How does an antibody grip a surface that mixes positive charge with an exposed aromatic ring? That is the problem posed by this site on a Streptococcus HTH LytTR-type domain-containing protein, where lysines and arginines lie beside a loop bearing a phenylalanine. Structures and outcomes here are a model's predictions, plausible but never measured.

Target: METRYIFDDKVAPGVMEIHLNPKHQSVEVFLEKEIFFLNIRDILFIEINNRKTYVHTNDKVYKSHLLLRDFKEILPDYFQQIGKSQIANSLEISAINKSFSSTPKISFRHSSKTTWVSRKYYKELLMKKRSLL

Starting antibody Fv: VH: EVQLVESGAEVKKPGSSVKVSCKASGGTFRNYVYTWVRQAPGQGLEWVGGFAPIDGVTNYAQKFQGRVTITADESTSTAYMELTSLTSEDTAVYYCARAPYENDIEFDPWGQGTLVTVSS VL: DIQLTQSPSSLSASVGDRVTITCQASQDNDDALNWYQQKPGKAPNLLIYDDDTLQTGVPSRFRGSGSGTDFTFTISSLQPEDIATYYCQQWGDSRYTFGQGTRLEIK

Predicted complex (target, then binder):
Amino acid sequence: METRYIFDDKVAPGVMEIHLNPKHQSVEVFLEKEIFFLNIRDILFIEINNRKTYVHTNDKVYKSHLLLRDFKEILPDYFQQIGKSQIANSLEISAINKSFSSTPKISFRHSSKTTWVSRKYYKELLMKKRSLL
Amino acid sequence: EVQLVESGAEVKKPGSSVKVSCKASGGTFRNYVYTWVRQAPGQGLEWVGGFAPIDGVTNYAQKFQGRVTITADESTSTAYMELTSLTSEDTAVYYCARAPYENDIEFDPWGQGTLVTVSS
Amino acid sequence: DIQLTQSPSSLSASVGDRVTITCQASQDNDDALNWYQQKPGKAPNLLIYDDDTLQTGVPSRFRGSGSGTDFTFTISSLQPEDIATYYCQQWGDSRYTFGQGTRLEIK
């Protein structure tokens, strides 16, 4: 028996689910008038802008009625706060570019999208990434 | 033991330049950012600028752009601040401080301060 | 540039009093604030960084809090050795701007 950390809705044969299974495997989001149920593994980052919630995937931006605090409650702990109004999927982060006194920039593994981690949250994010090695 | 030791007091004439040194001990020099803060007699603290040896980036307060140069010499573990075109308003104690590069807000320790007096 | 305004500019209090100093930023700085203590003739001493994190060796009577543009520094029970000038410092942009300072005296 091996333990694997399963971050999507697939559970391999012979894998014991030791409740890395998040409360929600998918989240309800909107694009125009359509409703989508995103697998949380596809989320790169979530941001609040002008009181609206945006959920970013590799190539799209969805809207959500959930607040940032709602996402903190339902998402696994590998989703890390990266700003006052932003959460990122730390497993999808491929690089963090830092320079003195400037806001660090985050790159993602399977997307050309980037975002910023505030300097307030940078140390904790870096520690989280190091702990996943 | 982590310490920052600054150069001695200086008396300068208006229009001249001053270069203050800050010798660091403890830790690996290049792993820190070095900043300069000044304090005129009886006044508050004023950030001048800083430098990070790791990435070679400087950052200066707007007020000092064009007059200040902050550098470092890793071989001597010494940071420098040079201020040019001095006026009497530049009379102040100049402090250096450092922070870890990866937490460039945790400024501890501080140097003892260098008094620069600009008078005719 | 983000400007910081401290209140009050000076204050007197008795040993054992609760002391409160405020710092207001001209714009939201993502809660990026430090607090320093400076005793006469000495270099500044970092007390609190990242809004509410105590530096190593700083007594627990010191506390920082706040959000947005409004930040508070509190000494829960004033001690004689706390006579100093206190400064807030923001770092939410590429600058490290200080407040004008608050001078604290014992009655």
């Amino acid at each position: 028996m091996e333990t694997r950390y399963i971050f999507d809705d697939k559970v391999a044969p012979g894998v014991m689910e030791i409740h890395l299974n998040p409360k929600h495997q998918s989240v309800e989001v909107f694009l125009e008038k359509e409703i989508f149920f995103l697998n949380i593994r596809d989320i790169l980052f979530i941001e609040i802008n002008n009181r609206k919630t945006y959920v970013h995937t590799n190539d799209k931006v969805y809207k959500s009625h959930l607040l940032l605090r709602d996402f903190k409650e339902i998402l696994p702990d590998y989703f890390q706060q990266i700003g006052k109004s932003q959460i990122a999927n730390s497993l999808e982060i491929s690089a963090i570019n830092k320079s003195f006194s400037s806001t660090p920039k985050i790159s993602f593994r399977h997307s050309s999208k980037t975002t910023w981690v505030s300097r307030k949250y940078y140390k904790e994010l870096l520690m989280k990434k190091r702990s996943l090695l | 033991e982590v310490q920052l030791v600054e150069s001695g007091a200086e008396v300068k004439k208006p229009g001249s330049s001053v270069k203050v040194s800050c010798k660091a001990s403890g830790g690996t020099f290049r792993n820190y950012v070095y900043t300069w803060v000044r304090q005129a007699p009886g006044q508050g603290l004023e950030w001048v600028g800083g430098f990070a040896p790791i990435d070679g980036v400087t950052n200066y307060a707007q007020k000092f752009q064009g007059r200040v140069t902050i550098t470092a010499d890793e071989s001597t573990s010494t940071a420098y601040m040079e201020l040019t075109s001095l006026t009497s308003e530049d009379t102040a104690v100049y402090y250096c401080a450092r922070a870890p590069y990866e937490n460039d807000i945790e400024f501890d320790p501080w140097g003892q301060g260098t008094l620069v007096t600009v008078s005719s | 540039d983000i400007q910081l305004t401290q209140s009050p500019s000076s204050l007197s209090a008795s040993v054992g009093d609760r002391v409160t100093i405020t710092c207001q930023a001209s714009q939201d700085n993502d809660d990026a604030l430090n607090w320093y203590q400076q005793k006469p003739g000495k270099a500044p001493n970092l007390l609190i960084y990242d809004d509410d994190t105590l530096q190593t060796g700083v007594p627990s009577r010191f506390r920082g809090s706040g959000s947005g543009t409004d930040f508070t520094f509190t000494i829960s029970s004033l001690q004689p050795e706390d006579i100093a000038t206190y400064y807030c410092q923001q770092w939410g942009d590429s600058r490290y701007t200080f407040g004008q300072g608050t001078r604290l005296e014992i009655k």

Numbering is sequential along each chain. Antibody residues are marked heavy or light, and all others are the target's. At the start, heavy-chain loops surround target Phe100, while acidic residues from both chains meet Lys84, Lys98, Arg119 and Arg130.

Q: Light Tyr49 to Phe with light Asp50 to Ser: good idea or bad idea for binding?

A: Good idea; predicted affinity rises. Light Tyr49, in the framework, only grazes target Lys123, and Phe makes no lasting contact. In CDR-L2, light Ser50 rests against Lys120, replacing a backbone hydrogen bond. These small changes do not explain the gain. The variant becomes the running best.

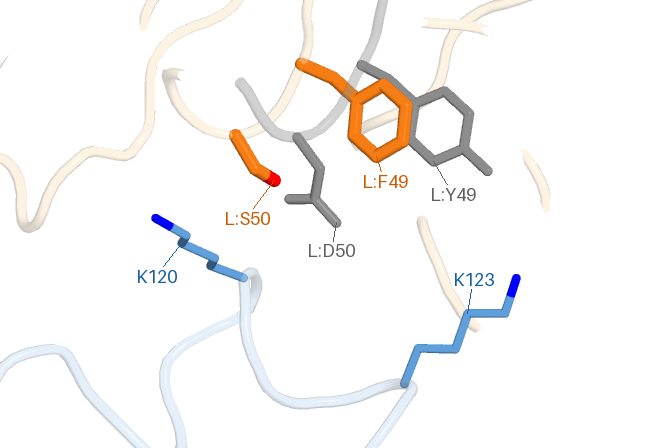
Light Tyr49 to Phe and Asp50 to Ser near target Lys120 and Lys123, with old side chains gray, new ones orange and target residues blue. In every panel, a dashed line is a polar contact in that particular model; the text follows the consensus of the predictions, so the two can differ.

Q: What is your verdict on light Ser50 to Asp with light Asp52 to Ser: help, hindrance or neither?

A: A predicted hindrance. The restored light Asp50 forms a salt bridge with target Lys120, while light position 52 loses its faint touch there and heavy Glu102 slips off Leu126. An added ion pair evidently guarantees nothing, and we keep the running best.

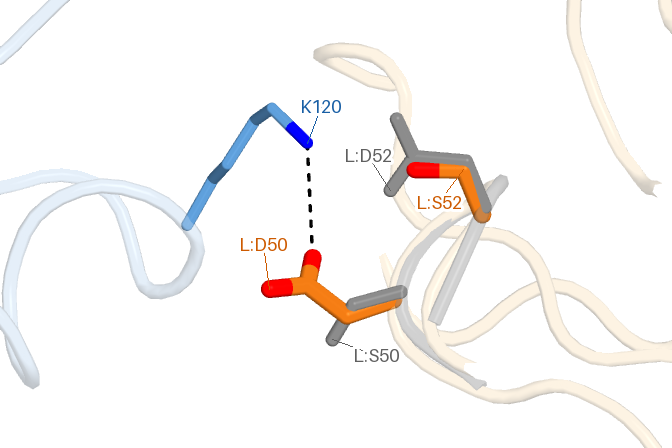
Light Ser50 to Asp and Asp52 to Ser near target Lys120, with the old binder laid onto the new pose.

Q: What's the likely effect of heavy Gly50 to Ser with heavy Phe51 to Tyr?

A: Likely a large loss in binding. Both CDR-H2 residues start at the fringe of target Phe100. Heavy Ser50 now presses on the ring, while heavy Tyr51 stays marginal and heavy Tyr101 loses a hydrogen bond to Lys98. Filling the space beside the glycine may disturb the fit.

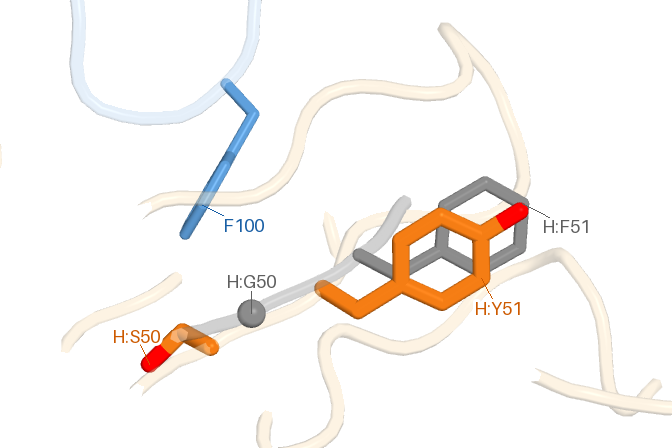
Heavy Gly50 to Ser and Phe51 to Tyr beside target Phe100.

Q: Is heavy Ala52 to Ile with heavy Glu102 to Trp a gain, a loss or neutral?

A: A large predicted loss. Heavy Ala52 sits against target Phe100, and heavy Glu102, in CDR-H3, touches Leu126 and pairs with Arg130. The variant cannot be placed reliably, so crowding the ring and losing the charge pair are only possible causes.

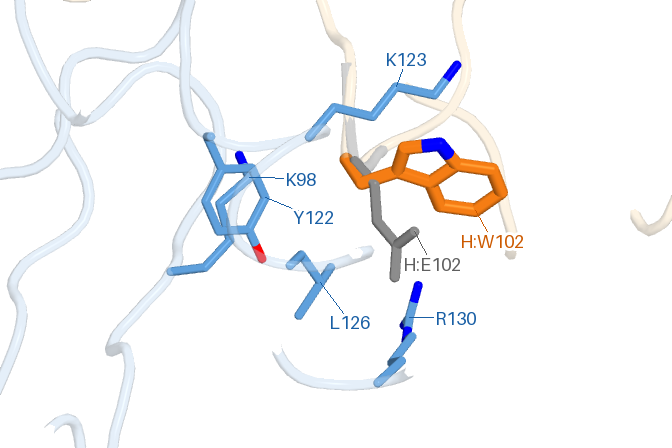
Heavy Glu102 to Trp near target Leu126 and Arg130, with the variant laid onto the earlier design's pose.

Q: With heavy Gly50 to Asp and heavy Asn59 to Tyr, is predicted binding worse than the running best?

A: Yes, far worse. Again no trustworthy pose emerges. Heavy Asn59 normally hydrogen-bonds to target Ser101, which a bulky Tyr might not manage, and Asp would put a charge beside the nonpolar Phe100.

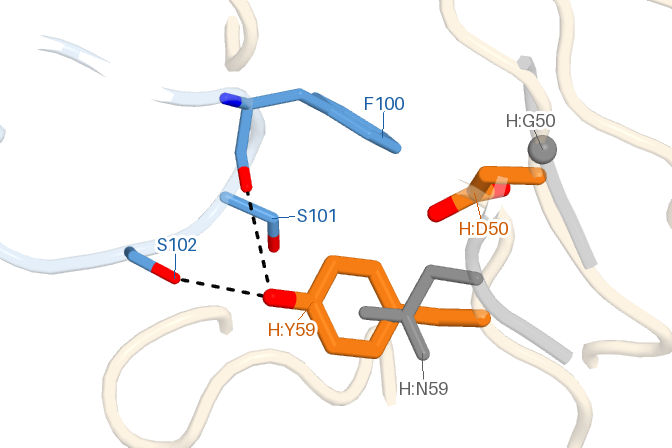
Heavy Gly50 to Asp and Asn59 to Tyr near target Phe100 and Ser101.

Q: Heavy Asp104 to Tyr with light Asp93 to Leu: good idea or bad?

A: Bad idea; predicted binding drops sharply. Heavy Asp104 forms salt bridges with both target Lys98 and Arg119. Tyr lies against both and makes hydrogen bonds, but cannot balance their charge, which probably matters. In CDR-L3, light Leu93 also gives up a backbone hydrogen bond to Arg119.

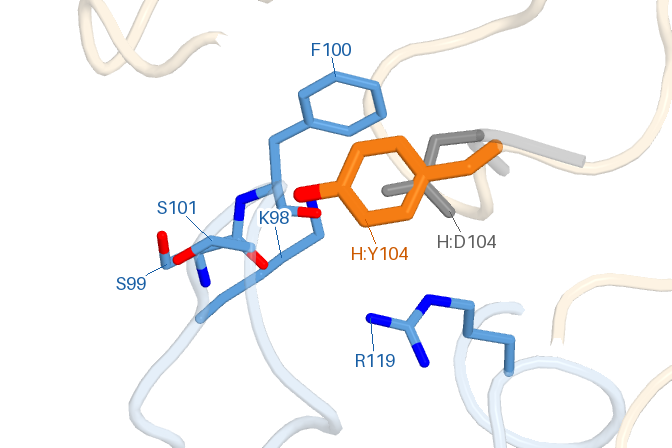
Heavy Asp104 to Tyr among target Lys98, Phe100 and Arg119.

Q: Would you call light Asp31 to Ser with light Trp91 to Ile a help, a hindrance or neither?

A: A help, by prediction. In CDR-L1, light Ser31 abandons a salt bridge with target Lys84. Light Trp91 lay against Arg119 and Lys120, whereas Ile only skims Arg119. Yet heavy Asp104 gains a backbone hydrogen bond to Arg119, heavy Asn59 settles against Ser101, and light Asp30 meets Gly83. Perhaps smaller side chains let their neighbours seat better. Both mutations join the running best.

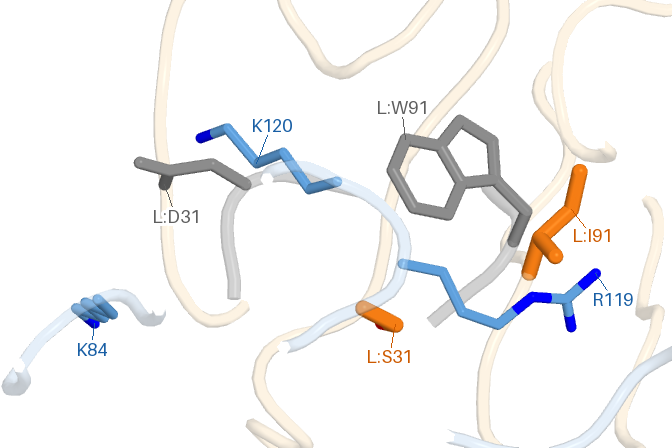
Light Asp31 to Ser and Trp91 to Ile near target Lys84, Arg119 and Lys120.

Q: What should we expect from heavy Asn103 to Trp with light Gly92 to His?

A: Likely a large loss. Heavy Trp103 keeps the contact with target Lys123 and adds Leu126. However, light His92 loses the glycine's backbone hydrogen bond to Arg119, and light Asp93 and Ser94 lose theirs to Thr103 and Ser101. CDR-L3 may depend on glycine's flexibility.

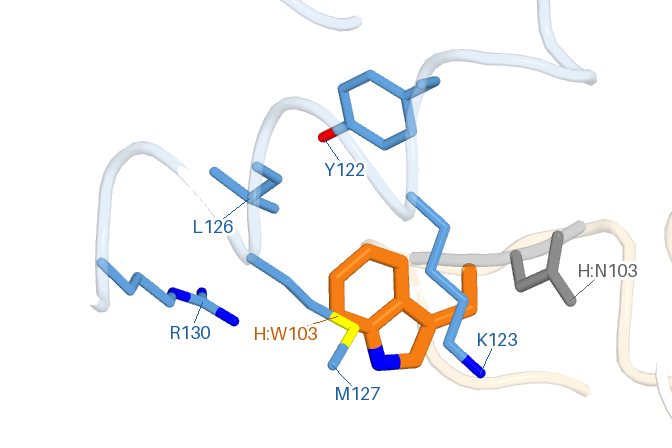
Heavy Asn103 to Trp near target Lys123 and Leu126.

Q: Gain, loss or neutral for heavy Tyr101 to Ile with heavy Asp104 to Glu?

A: Loss, and predicted to be large. Heavy Tyr101 lies against target Lys98 and Phe100 and hydrogen-bonds twice to Lys98; Ile hardly reaches the target. Heavy Glu104 keeps both salt bridges but drops the backbone bond to Arg119. Preserving charge is not enough, though either the missing ring or the longer acid could be responsible.

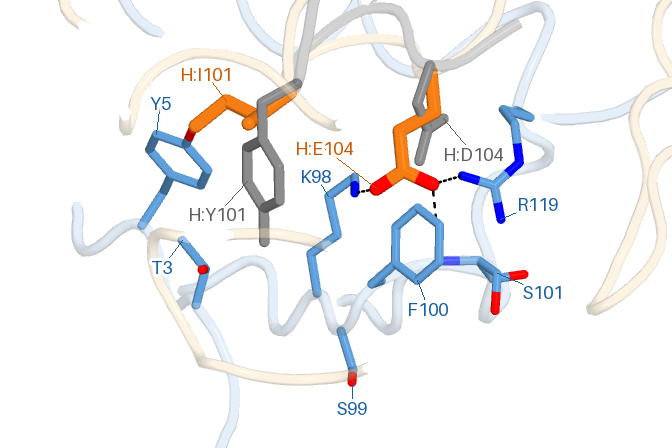
Heavy Tyr101 to Ile and Asp104 to Glu near target Lys98, Phe100 and Arg119.

Q: Is the variant with heavy Asp55 to Glu and heavy Glu102 to Tyr a worse binder than the running best?

A: Yes, much worse in the model. In CDR-H2, heavy Glu55 keeps the hydrogen bond to the backbone of target Phe100, but heavy Val57 loses touch with that residue. Heavy Tyr102 lies on Tyr122 and Leu126 and forfeits the Arg130 salt bridge, plausibly a poor exchange.

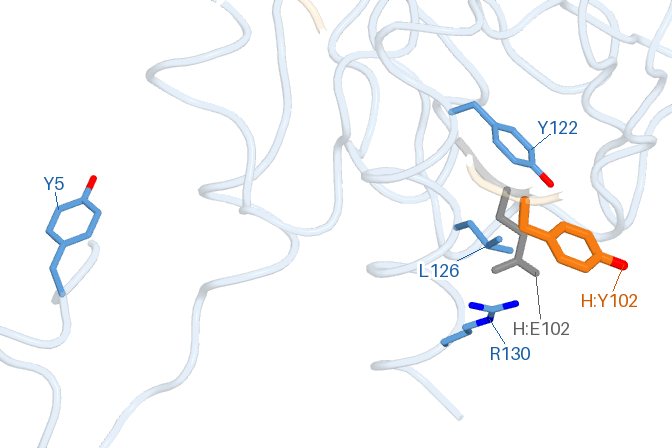
Heavy Glu102 to Tyr near target Tyr122, Leu126 and Arg130.

Q: Heavy Tyr101 to Trp with heavy Glu106 to Gln: good idea or bad?

A: Neither, really. Predicted binding holds steady. Heavy Trp101 still covers target Lys98 and Phe100, adds Ser99 and keeps one hydrogen bond, although a few bonds nearby disappear. Heavy position 106 makes no stable contact either way. Another aromatic seems acceptable at heavy 101, but the running best stands.

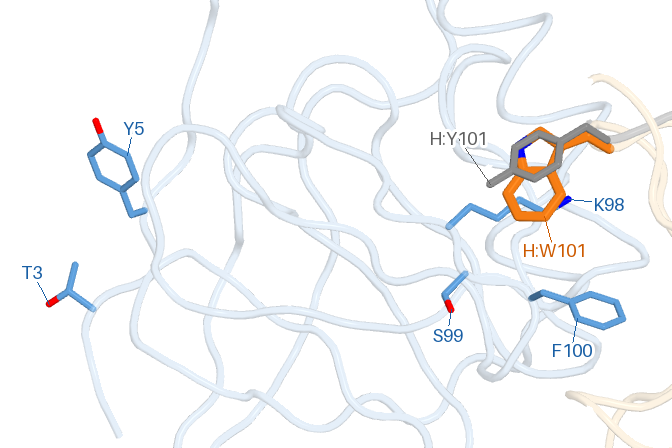
Heavy Tyr101 to Trp near target Lys98, Ser99 and Phe100.

Q: Your verdict on heavy Tyr101 to Thr with heavy Asp104 to Ala: help, hindrance or neither?

A: A major predicted hindrance. The model finds no dependable pose. The mutations remove both the ring against target Phe100 and the acid linking Lys98 with Arg119, which probably leaves CDR-H3 little to hold with.

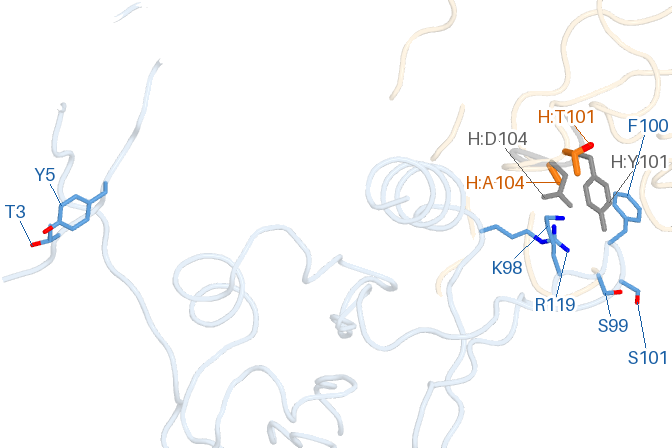
Heavy Tyr101 to Thr and Asp104 to Ala near target Lys98, Phe100 and Arg119.

Q: What's the likely effect of heavy Asp55 to Phe with heavy Tyr101 to Trp?

A: Likely a steep loss. Heavy Phe55 spreads over target Lys98 through Phe100 but cannot make the aspartate's hydrogen bond, and heavy Trp101 now makes no lasting contact. Since that Trp was tolerated earlier, suspicion falls on heavy Phe55, or on two rings competing for one patch.

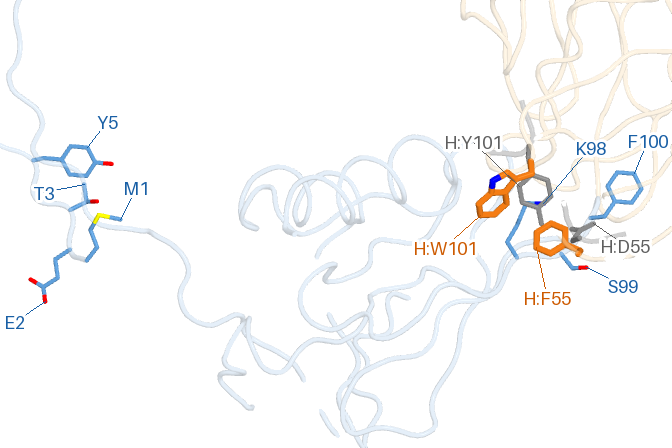
Heavy Asp55 to Phe and Tyr101 to Trp near target Lys98, Ser99 and Phe100.

Q: How would you label heavy Gly50 to Thr with light Ser94 to Phe: gain, loss or neutral?

A: A large computed loss. Heavy Thr50 presses on target Phe100. Light Phe94 trades a backbone-to-backbone bond with Ser101 for broad contact with that loop and Arg119. Meanwhile heavy Tyr101 loses both hydrogen bonds to Lys98, suggesting that added bulk shifts the loop's seating.

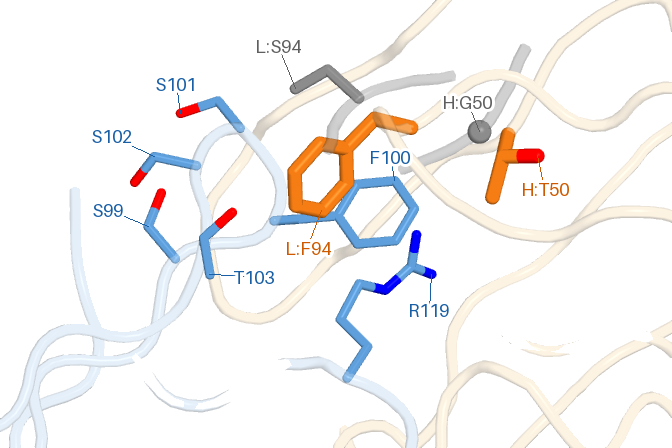
Heavy Gly50 to Thr and light Ser94 to Phe near target Phe100, Ser101 and Arg119.

Q: Does heavy Asp55 to Tyr with heavy Tyr101 to Glu bind worse than the running best?

A: Yes, far worse by prediction. Heavy Tyr55 covers target Lys98 through Phe100 without the old hydrogen bond. Heavy Glu101 only brushes Lys98 despite their opposite charges, and heavy Glu102 loses Arg130. An acid seems a poor substitute for the ring.

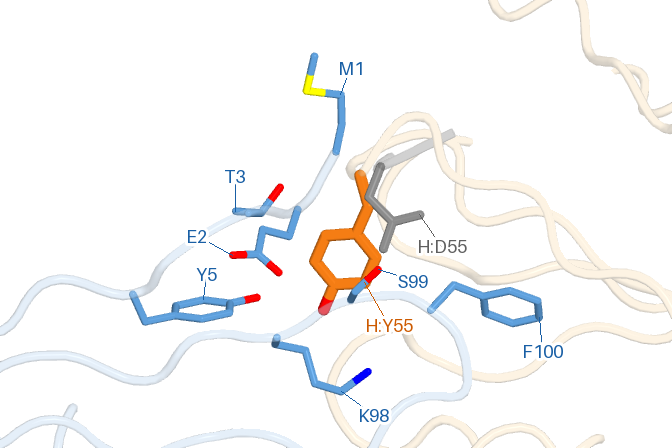
Heavy Asp55 to Tyr near target Thr3, Lys98, Ser99 and Phe100.

Q: Heavy Asp55 to Tyr with light Ala32 to Leu: good idea or bad?

A: Bad idea; modelled binding falls steeply. Heavy Tyr55 hydrogen-bonds to the backbone of target Lys98 instead of Phe100, while heavy Tyr101 loses both its bonds to Lys98. Light Leu32 presses on Arg119 and Lys120, where Ala just skirted Lys120. The new contacts may come at the expense of better ones.

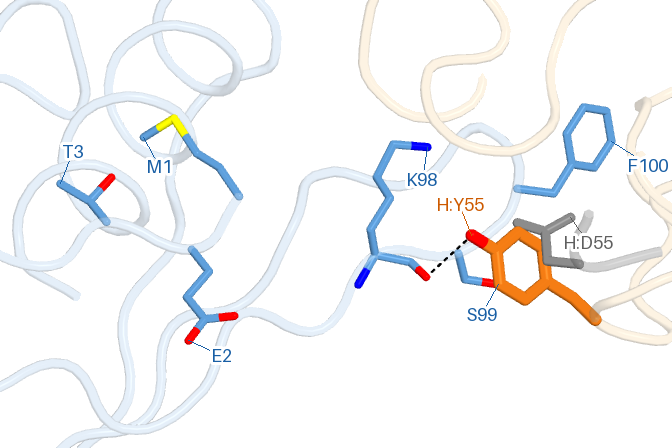
Heavy Asp55 to Tyr beside target Lys98, Ser99 and Phe100.

The overall best carries four light-chain mutations: Asp31 to Ser, Tyr49 to Phe, Asp50 to Ser and Trp91 to Ile. It is predicted to bind better than the start, with moderate confidence in its interface.

Final design: VH: EVQLVESGAEVKKPGSSVKVSCKASGGTFRNYVYTWVRQAPGQGLEWVGGFAPIDGVTNYAQKFQGRVTITADESTSTAYMELTSLTSEDTAVYYCARAPYENDIEFDPWGQGTLVTVSS VL: DIQLTQSPSSLSASVGDRVTITCQASQDNDSALNWYQQKPGKAPNLLIFSDDTLQTGVPSRFRGSGSGTDFTFTISSLQPEDIATYYCQQIGDSRYTFGQGTRLEIK

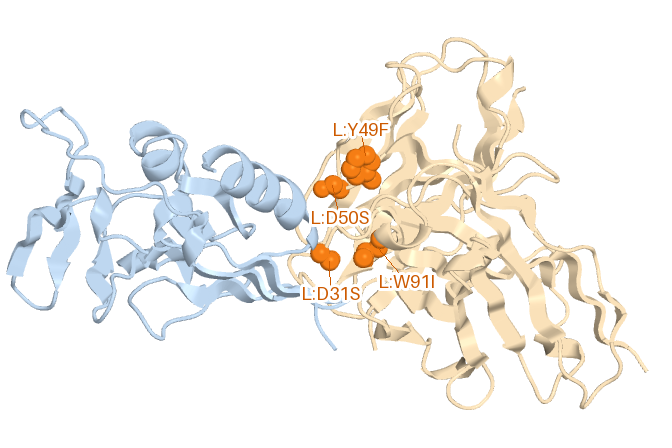
The final complex, with the target pale blue, the binder pale orange and side chains that differ from the start as orange spheres.

So what does this target want? Mutations came in pairs, so single-position lessons are inferences. The predictions favor enclosing target Phe100 with compact heavy Val33, Ala52, Val57 and Asn59, keeping glycine at heavy 50 and an aromatic at heavy 101. They favor well-placed acids: heavy Asp104 between Lys98 and Arg119, heavy Glu102 at Arg130, and heavy Asp55 at the Phe100 backbone. Light Gly92 through Ser94 hydrogen-bond to Arg119, Thr103 and Ser101, while light Asp28 and Asp51 pair with Lys84 and Lys120.

Not every possible salt bridge is needed, since serines at light 31 and 50 and Ile at light 91 belong to the favored design. The predictions argue against crowding the Phe100 loop, and against trading the heavy chain's acids or CDR-L3's hydrogen bonds for bulky side chains that merely touch more surface.